Reading mutations in a minibinder against a STAS domain

The target is a STAS domain-containing protein from Sphingomonadales.

Target sequence: MTTLALPPNCDRAAARALLPDIRDALGPHSLTIDASAVERIGQAMLQVLVAAARSESGITIARPSAAFTEMLRLTGLDSVLASEISDTASAKEPAQ

Starting binder sequence: MSKKELVEEFVKIAEKLQKKKEKKIKKESPELAKELKEEFEVLPEEIAEFLIPKISDGKLKDVIKILIKQFKEIIKKLEELIENQ

In silico complex, binder last:
């Protein structure tokens, strides 16, 4: 089981820097993405996560920060990545 | 049709949408366009190079459709933010 931590500022440069690491960490085991430190996240990183979520082994997004969750909502990705979010409690909202 | 052709079409569409987004924001609010450029910029060629080989064969079209839809939603939301200023 492999875990990758997202940096506080997931701008385009951070997404580009992490791409090889995410590529290499995907499969045969599911990759866990720790999103707890995220303070800002841009579209480049979100697109990387969508592509990785549709890999053969997939991903789990653990402990998403409020900033991460808000950007998913703003960009319309909350439903797209819903099954990948590991809800630990104060998750954005349950199915209601 | 082929994986390579789908990737090329995705890159073309993504670049067109990104230019449209940047042009509209730049015209309406150059200061906002500078601030938002890095948050809303995308990596279509890097995604194609690094991650598309890892995407399950049956899911490539779905991923591309999701990403294109996301671009359109972002442009729509940015237009709404500008309109509400």
């Amino acid at each position: 089981m492999t875990t990758l931590a997202l940096p506080p500022n997931c701008d385009r440069a951070a997404a580009r820097a992490l791409l090889p690491d995410i590529r290499d960490a995907l499969g045969p085991h599911s990759l866990t993405i720790d999103a707890s430190a995220v303070e800002r996240i841009g579209q480049a990183m979100l697109q990387v996560l969508v592509a990785a979520a549709r890999s053969e082994s997939g991903i789990t997004i653990a402990r998403p920060s409020a900033a991460f969750t808000e950007m998913l909502r703003l960009t319309g990705l909350d439903s797209v990545l819903a099954s990948e979010i590991s809800d630990t409690a104060s998750a954005k909202e349950p199915a209601q | 049709m082929s994986k390579k052709e789908l990737v090329e079409e995705f890159v073309k569409i993504a670049e067109k949408l990104q230019k449209k987004k940047e042009k509209k924001i730049k015209k309406e609010s150059p200061e906002l366009a500078k601030e938002l450029k890095e948050e809303f910029e995308v990596l279509p060629e890097e995604i194609a190079e690094f991650l598309i080989p890892k995407i399950s064969d049956g899911k490539l079209k779905d991923v591309i459709k999701i990403l294109i839809k996301q671009f359109k939603e972002i442009i729509k939301k940015l237009e709404e933010l500008i309109e509400n200023q």

All structures and binding outcomes here are computed predictions, and none comes from an experiment.

What happens when the starting binder, our first parent, has arginine in place of Lys54 and glutamine in place of Ile66?

Prediction: Computed binding goes down, and the parent is kept. In the parent, Lys54 in helix 3 lies against the target's Arg23 and Leu26 and hydrogen bonds to the Arg23 backbone, while Ile66 in helix 4 meets target Val80. The new design cannot be placed reliably on the target, so neither mutation can be singled out.

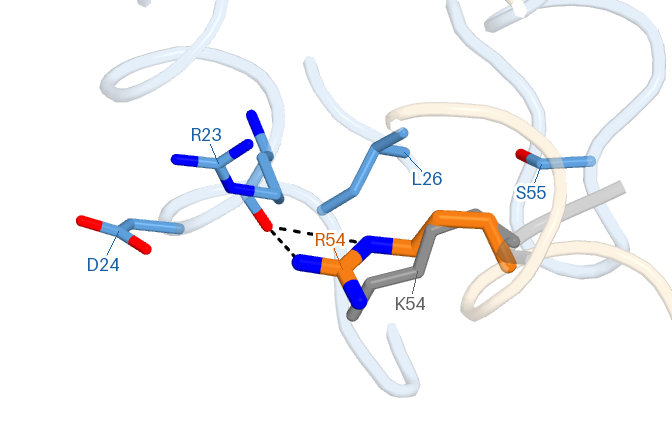
Arginine in place of Lys54 near target Arg23 and Leu26, with the old side chain gray, the new one orange and target residues blue. Throughout, dashed lines are the polar contacts of just the one model drawn; the text goes by what most predictions agree on, which may be fewer bonds.

What about glycine in place of Leu67 and methionine in place of Gln70, both in helix 4?

Prediction: The pair is predicted to be tolerated, but is not carried forward. Glycine gives up leucine's contacts with target Gln47 and Val50. Methionine loses glutamine's hydrogen bond to target Gln47 but spreads across the target's Gln43, Leu46, Gln47, Thr75 and Leu77. That wider packing may offset the missing leucine.

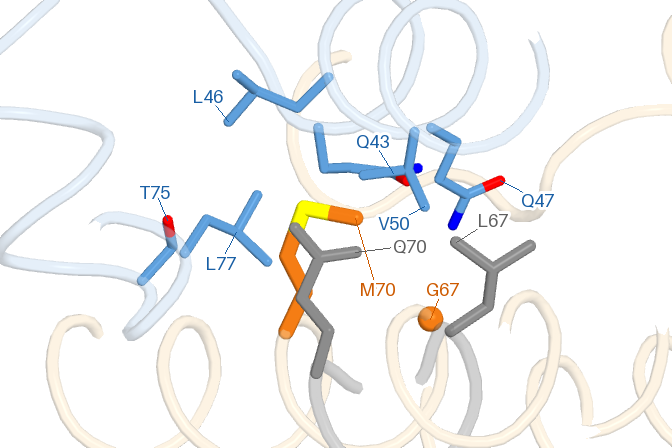
Glycine in place of Leu67 and methionine in place of Gln70, with target Gln43, Gln47, Val50 and Leu77.

How does the binder fare with serine in place of Ile47?

Prediction: This design is a poorer predicted binder, so the parent stays. Ile47, in helix 3, rests on the target's Gln47 and Val48. A small polar serine probably cannot fill the same space, although the modelled complex is too uncertain to show its contacts.

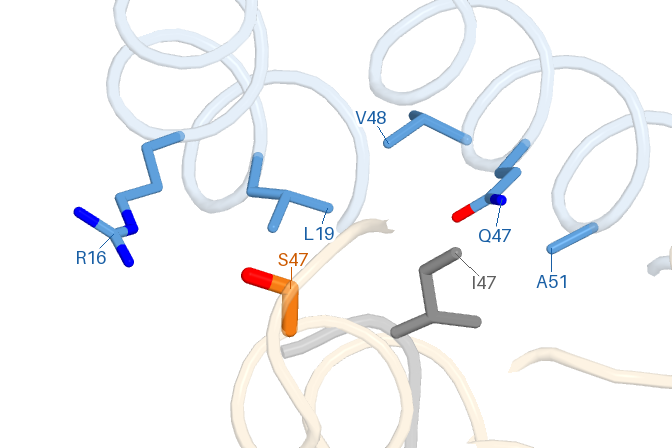
Serine in place of Ile47, with target Leu19, Gln47 and Val48.

What does valine in place of Lys54 do?

Prediction: Computed binding hardly moves, and lysine is retained. Valine still touches target Leu26 but loses both the packing and the hydrogen bond with target Arg23. Nearby, binder Phe50 gains contact with target Ile22 and Val48, which may compensate.

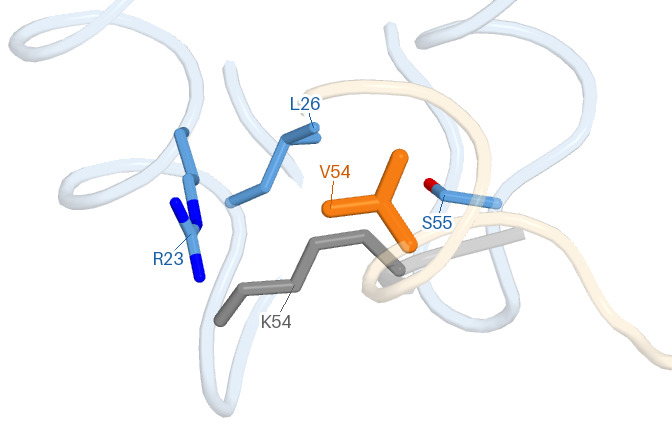
Valine in place of Lys54, with target Arg23, Leu26 and Ser55.

What follows from serine in place of Phe71, in helix 4?

Prediction: Computed binding goes up sharply, and this design becomes the parent. Phenylalanine only grazes the target's Gln47, whereas serine forms a hydrogen bond with its Gln43. A small hydroxyl group seems to suit these polar amides better than a bulky ring that makes little contact.

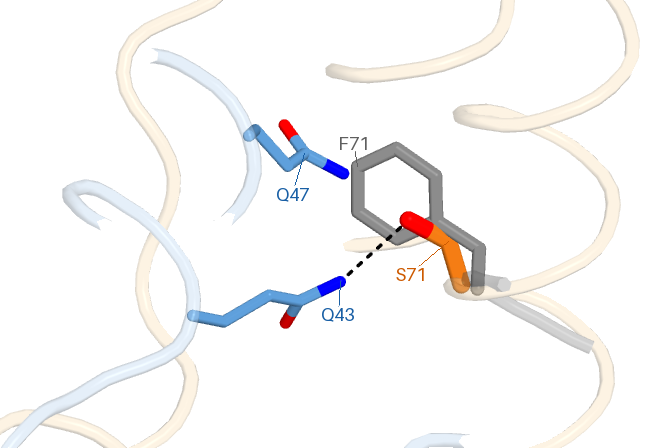
Serine in place of Phe71, with target Gln43 and Gln47.

What is the effect of tyrosine in place of Glu41, in the loop after helix 2?

Prediction: The mutation is predicted to be tolerated, with no gain to carry forward. Glutamate lies along target Arg12 and forms a salt bridge with it. Tyrosine keeps the contact without the charge pairing, suggesting that a negative charge is dispensable here.

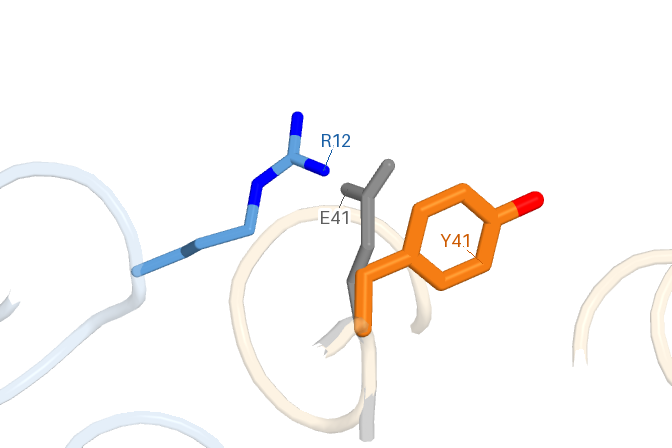
Tyrosine in place of Glu41, beside target Arg12.

How does valine in place of Glu46, in helix 3, compare with the parent?

Prediction: It is predicted to be severely damaging, and glutamate stays. Glu46 forms a salt bridge with target Arg16 and leans on target Leu19, while the short, uncharged valine scarcely reaches either. Binder Val42, Ile47 and Phe50 lose contacts too. Glutamate's length and charge probably help seat this whole stretch.

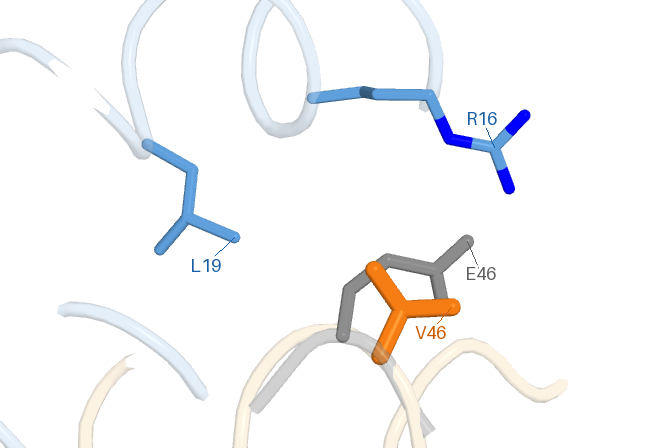
Valine in place of Glu46, with target Arg16 and Leu19.

What comes of threonine in place of Phe40 together with isoleucine in place of Glu73?

Prediction: The design is a better predicted binder and takes over as parent. In helix 4, Glu73 has no lasting target contact, but isoleucine settles against target Thr75, whose methyl group offers a nonpolar partner. Binder position 40, in helix 2, only brushes target Gln43 with either side chain. The new packing may explain the gain despite some contacts lost elsewhere, though the mutations are not tested separately.

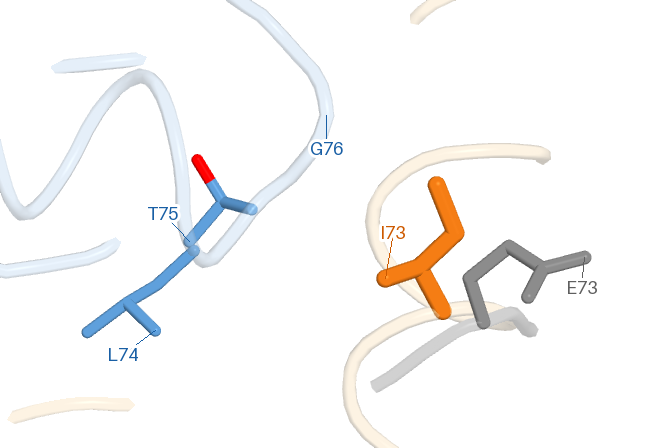
Isoleucine in place of Glu73, with target Leu74, Thr75 and Gly76.

What happens with aspartate in place of Glu41?

Prediction: This is predicted to impair binding, so the parent stands. Aspartate still touches target Arg12, but the backbone hydrogen bond to target Ala44 disappears, as do the bonds from binder Lys21 and Ser71 to target Gln43. Like charges also approach each other across the interface. Since tyrosine is tolerated here, the likely trouble is that the shorter side chain shifts the loop.

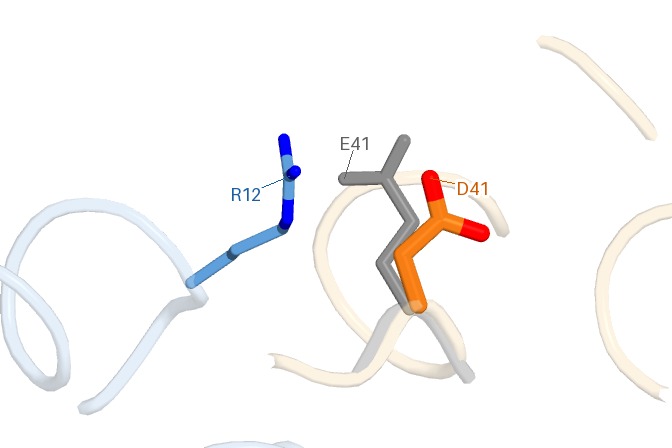
Aspartate in place of Glu41, beside target Arg12.

How does a design fare with glutamate in place of Lys34, phenylalanine in place of Thr40 and phenylalanine in place of Leu43?

Prediction: Computed binding goes down steeply, and the design is set aside. The binder's loop residue Leu43 nestles among target Arg12, Ala15, Arg16 and Ala44. Phenylalanine there keeps the alanines and reaches target Val48 but loses the arginines, and neighboring binder Val42 loses its packing. Binder positions 34 and 40 make little or no contact before or after, so a poorly fitting ring at 43 is the likeliest cause, though it is not isolated.

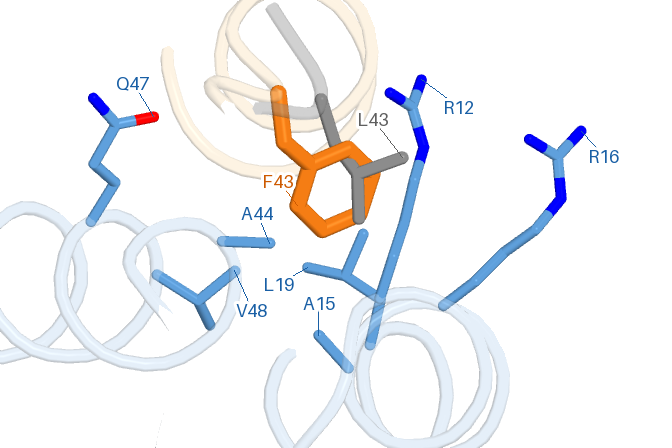
Phenylalanine in place of Leu43, with target Arg12, Ala15, Arg16, Ala44 and Val48.

What about phenylalanine in place of Thr40, glutamate in place of Pro53 and arginine in place of Lys77?

Prediction: The combination is predicted to be advantageous, and all three mutations enter the parent. In helix 3, Pro53 has no stable partner, whereas glutamate lies against target Arg23 and can form a salt bridge with it. In helix 4, Lys77 touches target Leu74, and arginine hydrogen bonds to that residue's backbone. The restored Phe40 only skims the target. The new polar contacts plausibly help, but the credit belongs to the set.

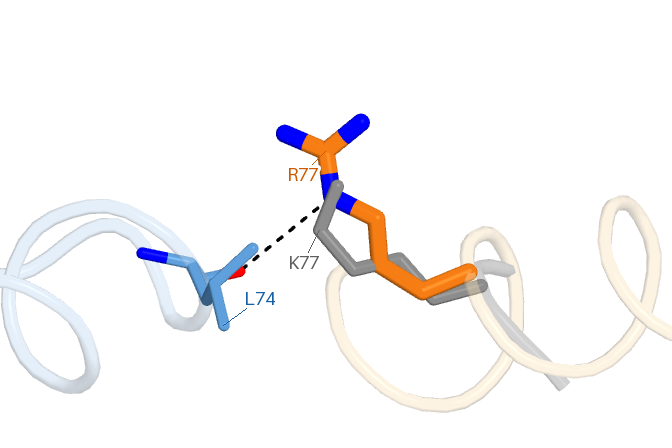
Arginine in place of Lys77, beside target Leu74.

What do tyrosine in place of Ile47 and alanine in place of Ile73 do together?

Prediction: They make a far poorer predicted binder, and both isoleucines stay. Tyrosine keeps the contacts with target Gln47 and Val48, adds target Ala51 and hydrogen bonds to the Gln47 backbone. Alanine all but loses target Thr75. That lost packing, or strain from the larger ring, may be responsible, but the contacts alone do not explain so large a drop.

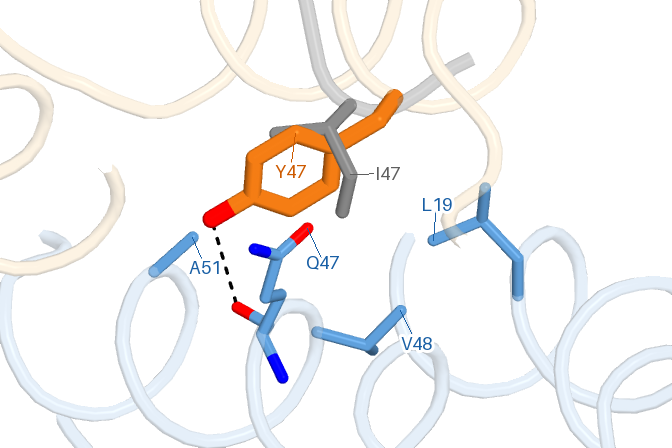
Tyrosine in place of Ile47, with target Gln47, Val48 and Ala51.

What is the effect of leucine in place of Glu28, in the loop after helix 1?

Prediction: It is predicted to improve binding, and the design becomes the parent. Neither side chain makes a sustained contact with the target, so the interface offers no explanation for the gain.

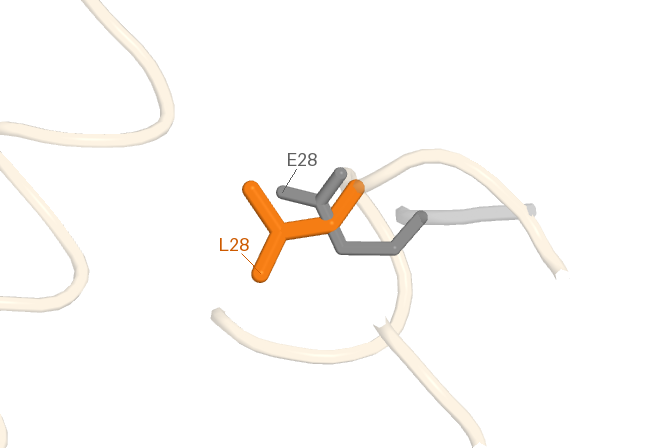
Leucine in place of Glu28, with no target residue near enough to be drawn.

How does phenylalanine in place of Ile74, in helix 4, compare?

Prediction: Computed binding goes down, and isoleucine is kept. Ile74 spans the target's Gln43 and Thr75, while phenylalanine meets only Gln43. Binder Gln70, a helical turn away, also loses its hydrogen bonds to target Gln43 and Gln47. The ring appears to disturb its neighbor's polar contacts.

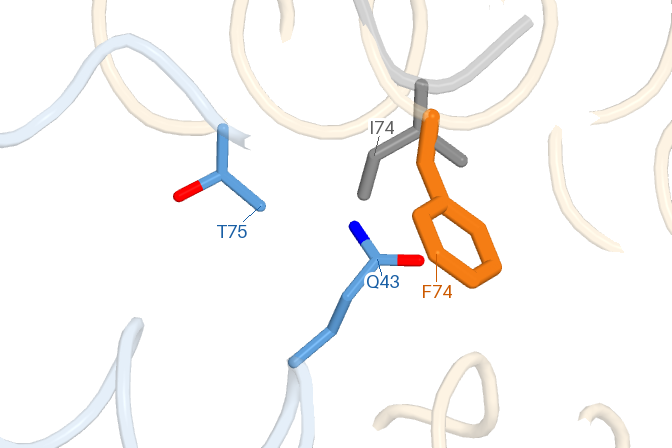
Phenylalanine in place of Ile74, with target Gln43 and Thr75.

What follows from leucine in place of Phe50, in helix 3?

Prediction: Computed binding stays about level, and the parent is unchanged. Phenylalanine covers the target's Leu19, Arg23, Leu26, Ala51 and Ala52. Of these, leucine keeps Arg23 and Ala51, and it picks up target Val48. This broad, mostly nonpolar patch seems to accept more than one hydrophobic shape.

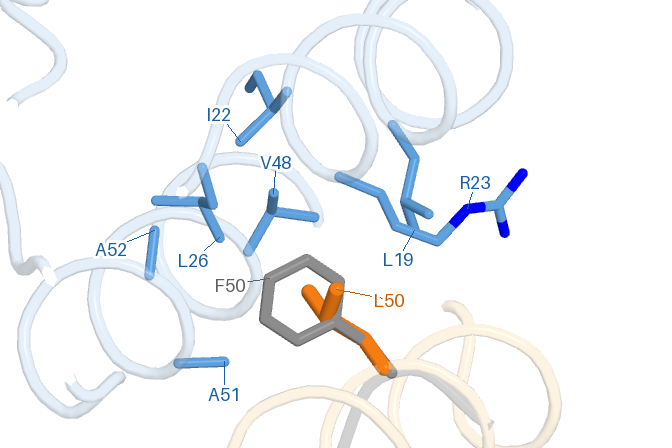
Leucine in place of Phe50, with target Leu19, Arg23, Leu26, Val48 and Ala51.

What happens with tyrosine in place of Phe40?

Prediction: The mutation is predicted to be tolerated, though it is not adopted. Phenylalanine lightly brushes target Gln43, Met71 and Thr75, and tyrosine sits more firmly against Met71. The closer contact brings no evident benefit, suggesting that this position contributes little.

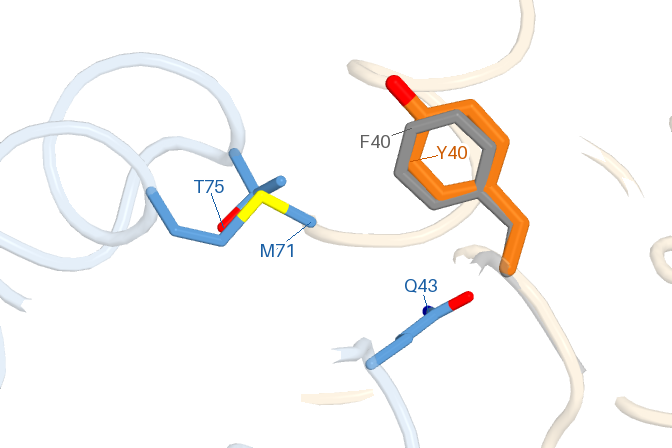
Tyrosine in place of Phe40, with target Gln43, Met71 and Thr75.

What comes of glutamate in place of Lys21 and arginine in place of Leu67?

Prediction: The pair is predicted to impair binding greatly, and the parent is retained. Lys21, in helix 1, donates a hydrogen bond to target Gln43, which glutamate does not replace. Leu67 fits against target Gln47 and Val50, whereas arginine makes only glancing contact with Gln47. Binder Gln70 and Ile74 lose contacts as well. Because glycine at 67 is tolerated alongside methionine at 70, the cost may come from arginine's bulk and charge, or from the change at 21, more than from removing leucine.

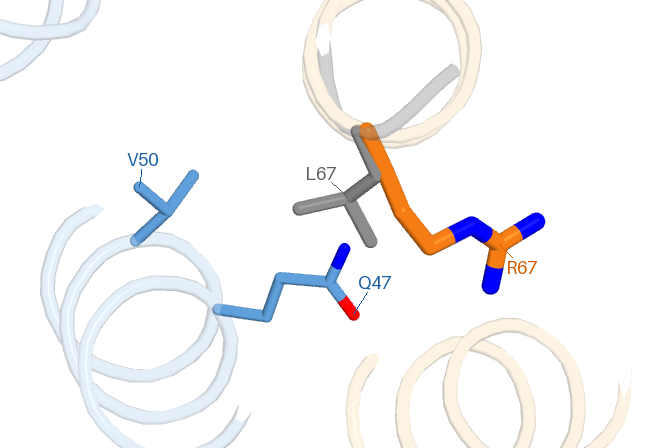
Arginine in place of Leu67, with target Gln47 and Val50.

The best design overall is the parent that takes in leucine in place of Glu28. It also carries glutamate in place of Pro53, serine in place of Phe71, isoleucine in place of Glu73 and arginine in place of Lys77. It is a far better predicted binder than the start, and its interface is modelled with confidence.

Final binder sequence: MSKKELVEEFVKIAEKLQKKKEKKIKKLSPELAKELKEEFEVLPEEIAEFLIEKISDGKLKDVIKILIKQSKIIIKRLEELIENQ

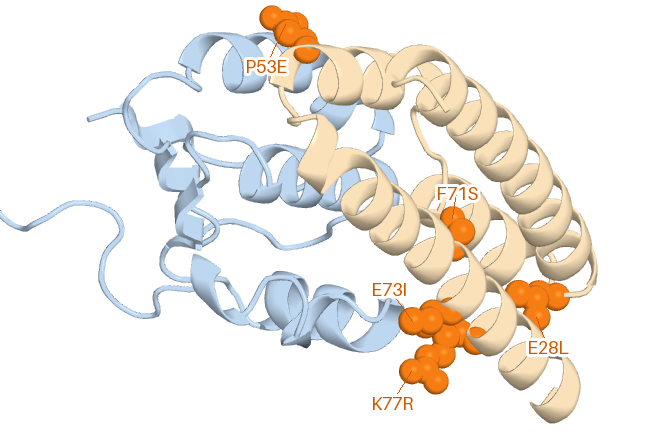
The whole final complex, with the target pale blue, the binder pale orange and side chains that differ from the start as orange spheres.

Against this target, the predictions favor nonpolar side chains of moderate size at the center of the interface. Binder Leu43 sits among target Arg12, Ala15, Arg16 and Ala44, binder Ile47 against target Gln47 and Val48, and binder Ile73 and Ile74 around target Thr75. Binder position 50 accepts either phenylalanine or leucine.

They also favor well-placed polar groups, most clearly glutamate at binder position 46 for target Arg16 and a small serine at 71 for target Gln43, which binder Lys21 and Gln70 also engage. Glutamate at 53, facing target Arg23, and arginine at 77, facing the target's Leu74 backbone, are supported only as part of a combination. Leucine at 28 is favored without a visible reason.

The predictions argue against phenylalanine at binder positions 71 and 74, valine at 46, serine at 47 and aspartate at 41. Aromatic rings at 43 and 47, alanine at 73, glutamate at 21 and arginine at 67 are also suspect, although each appears only alongside other mutations.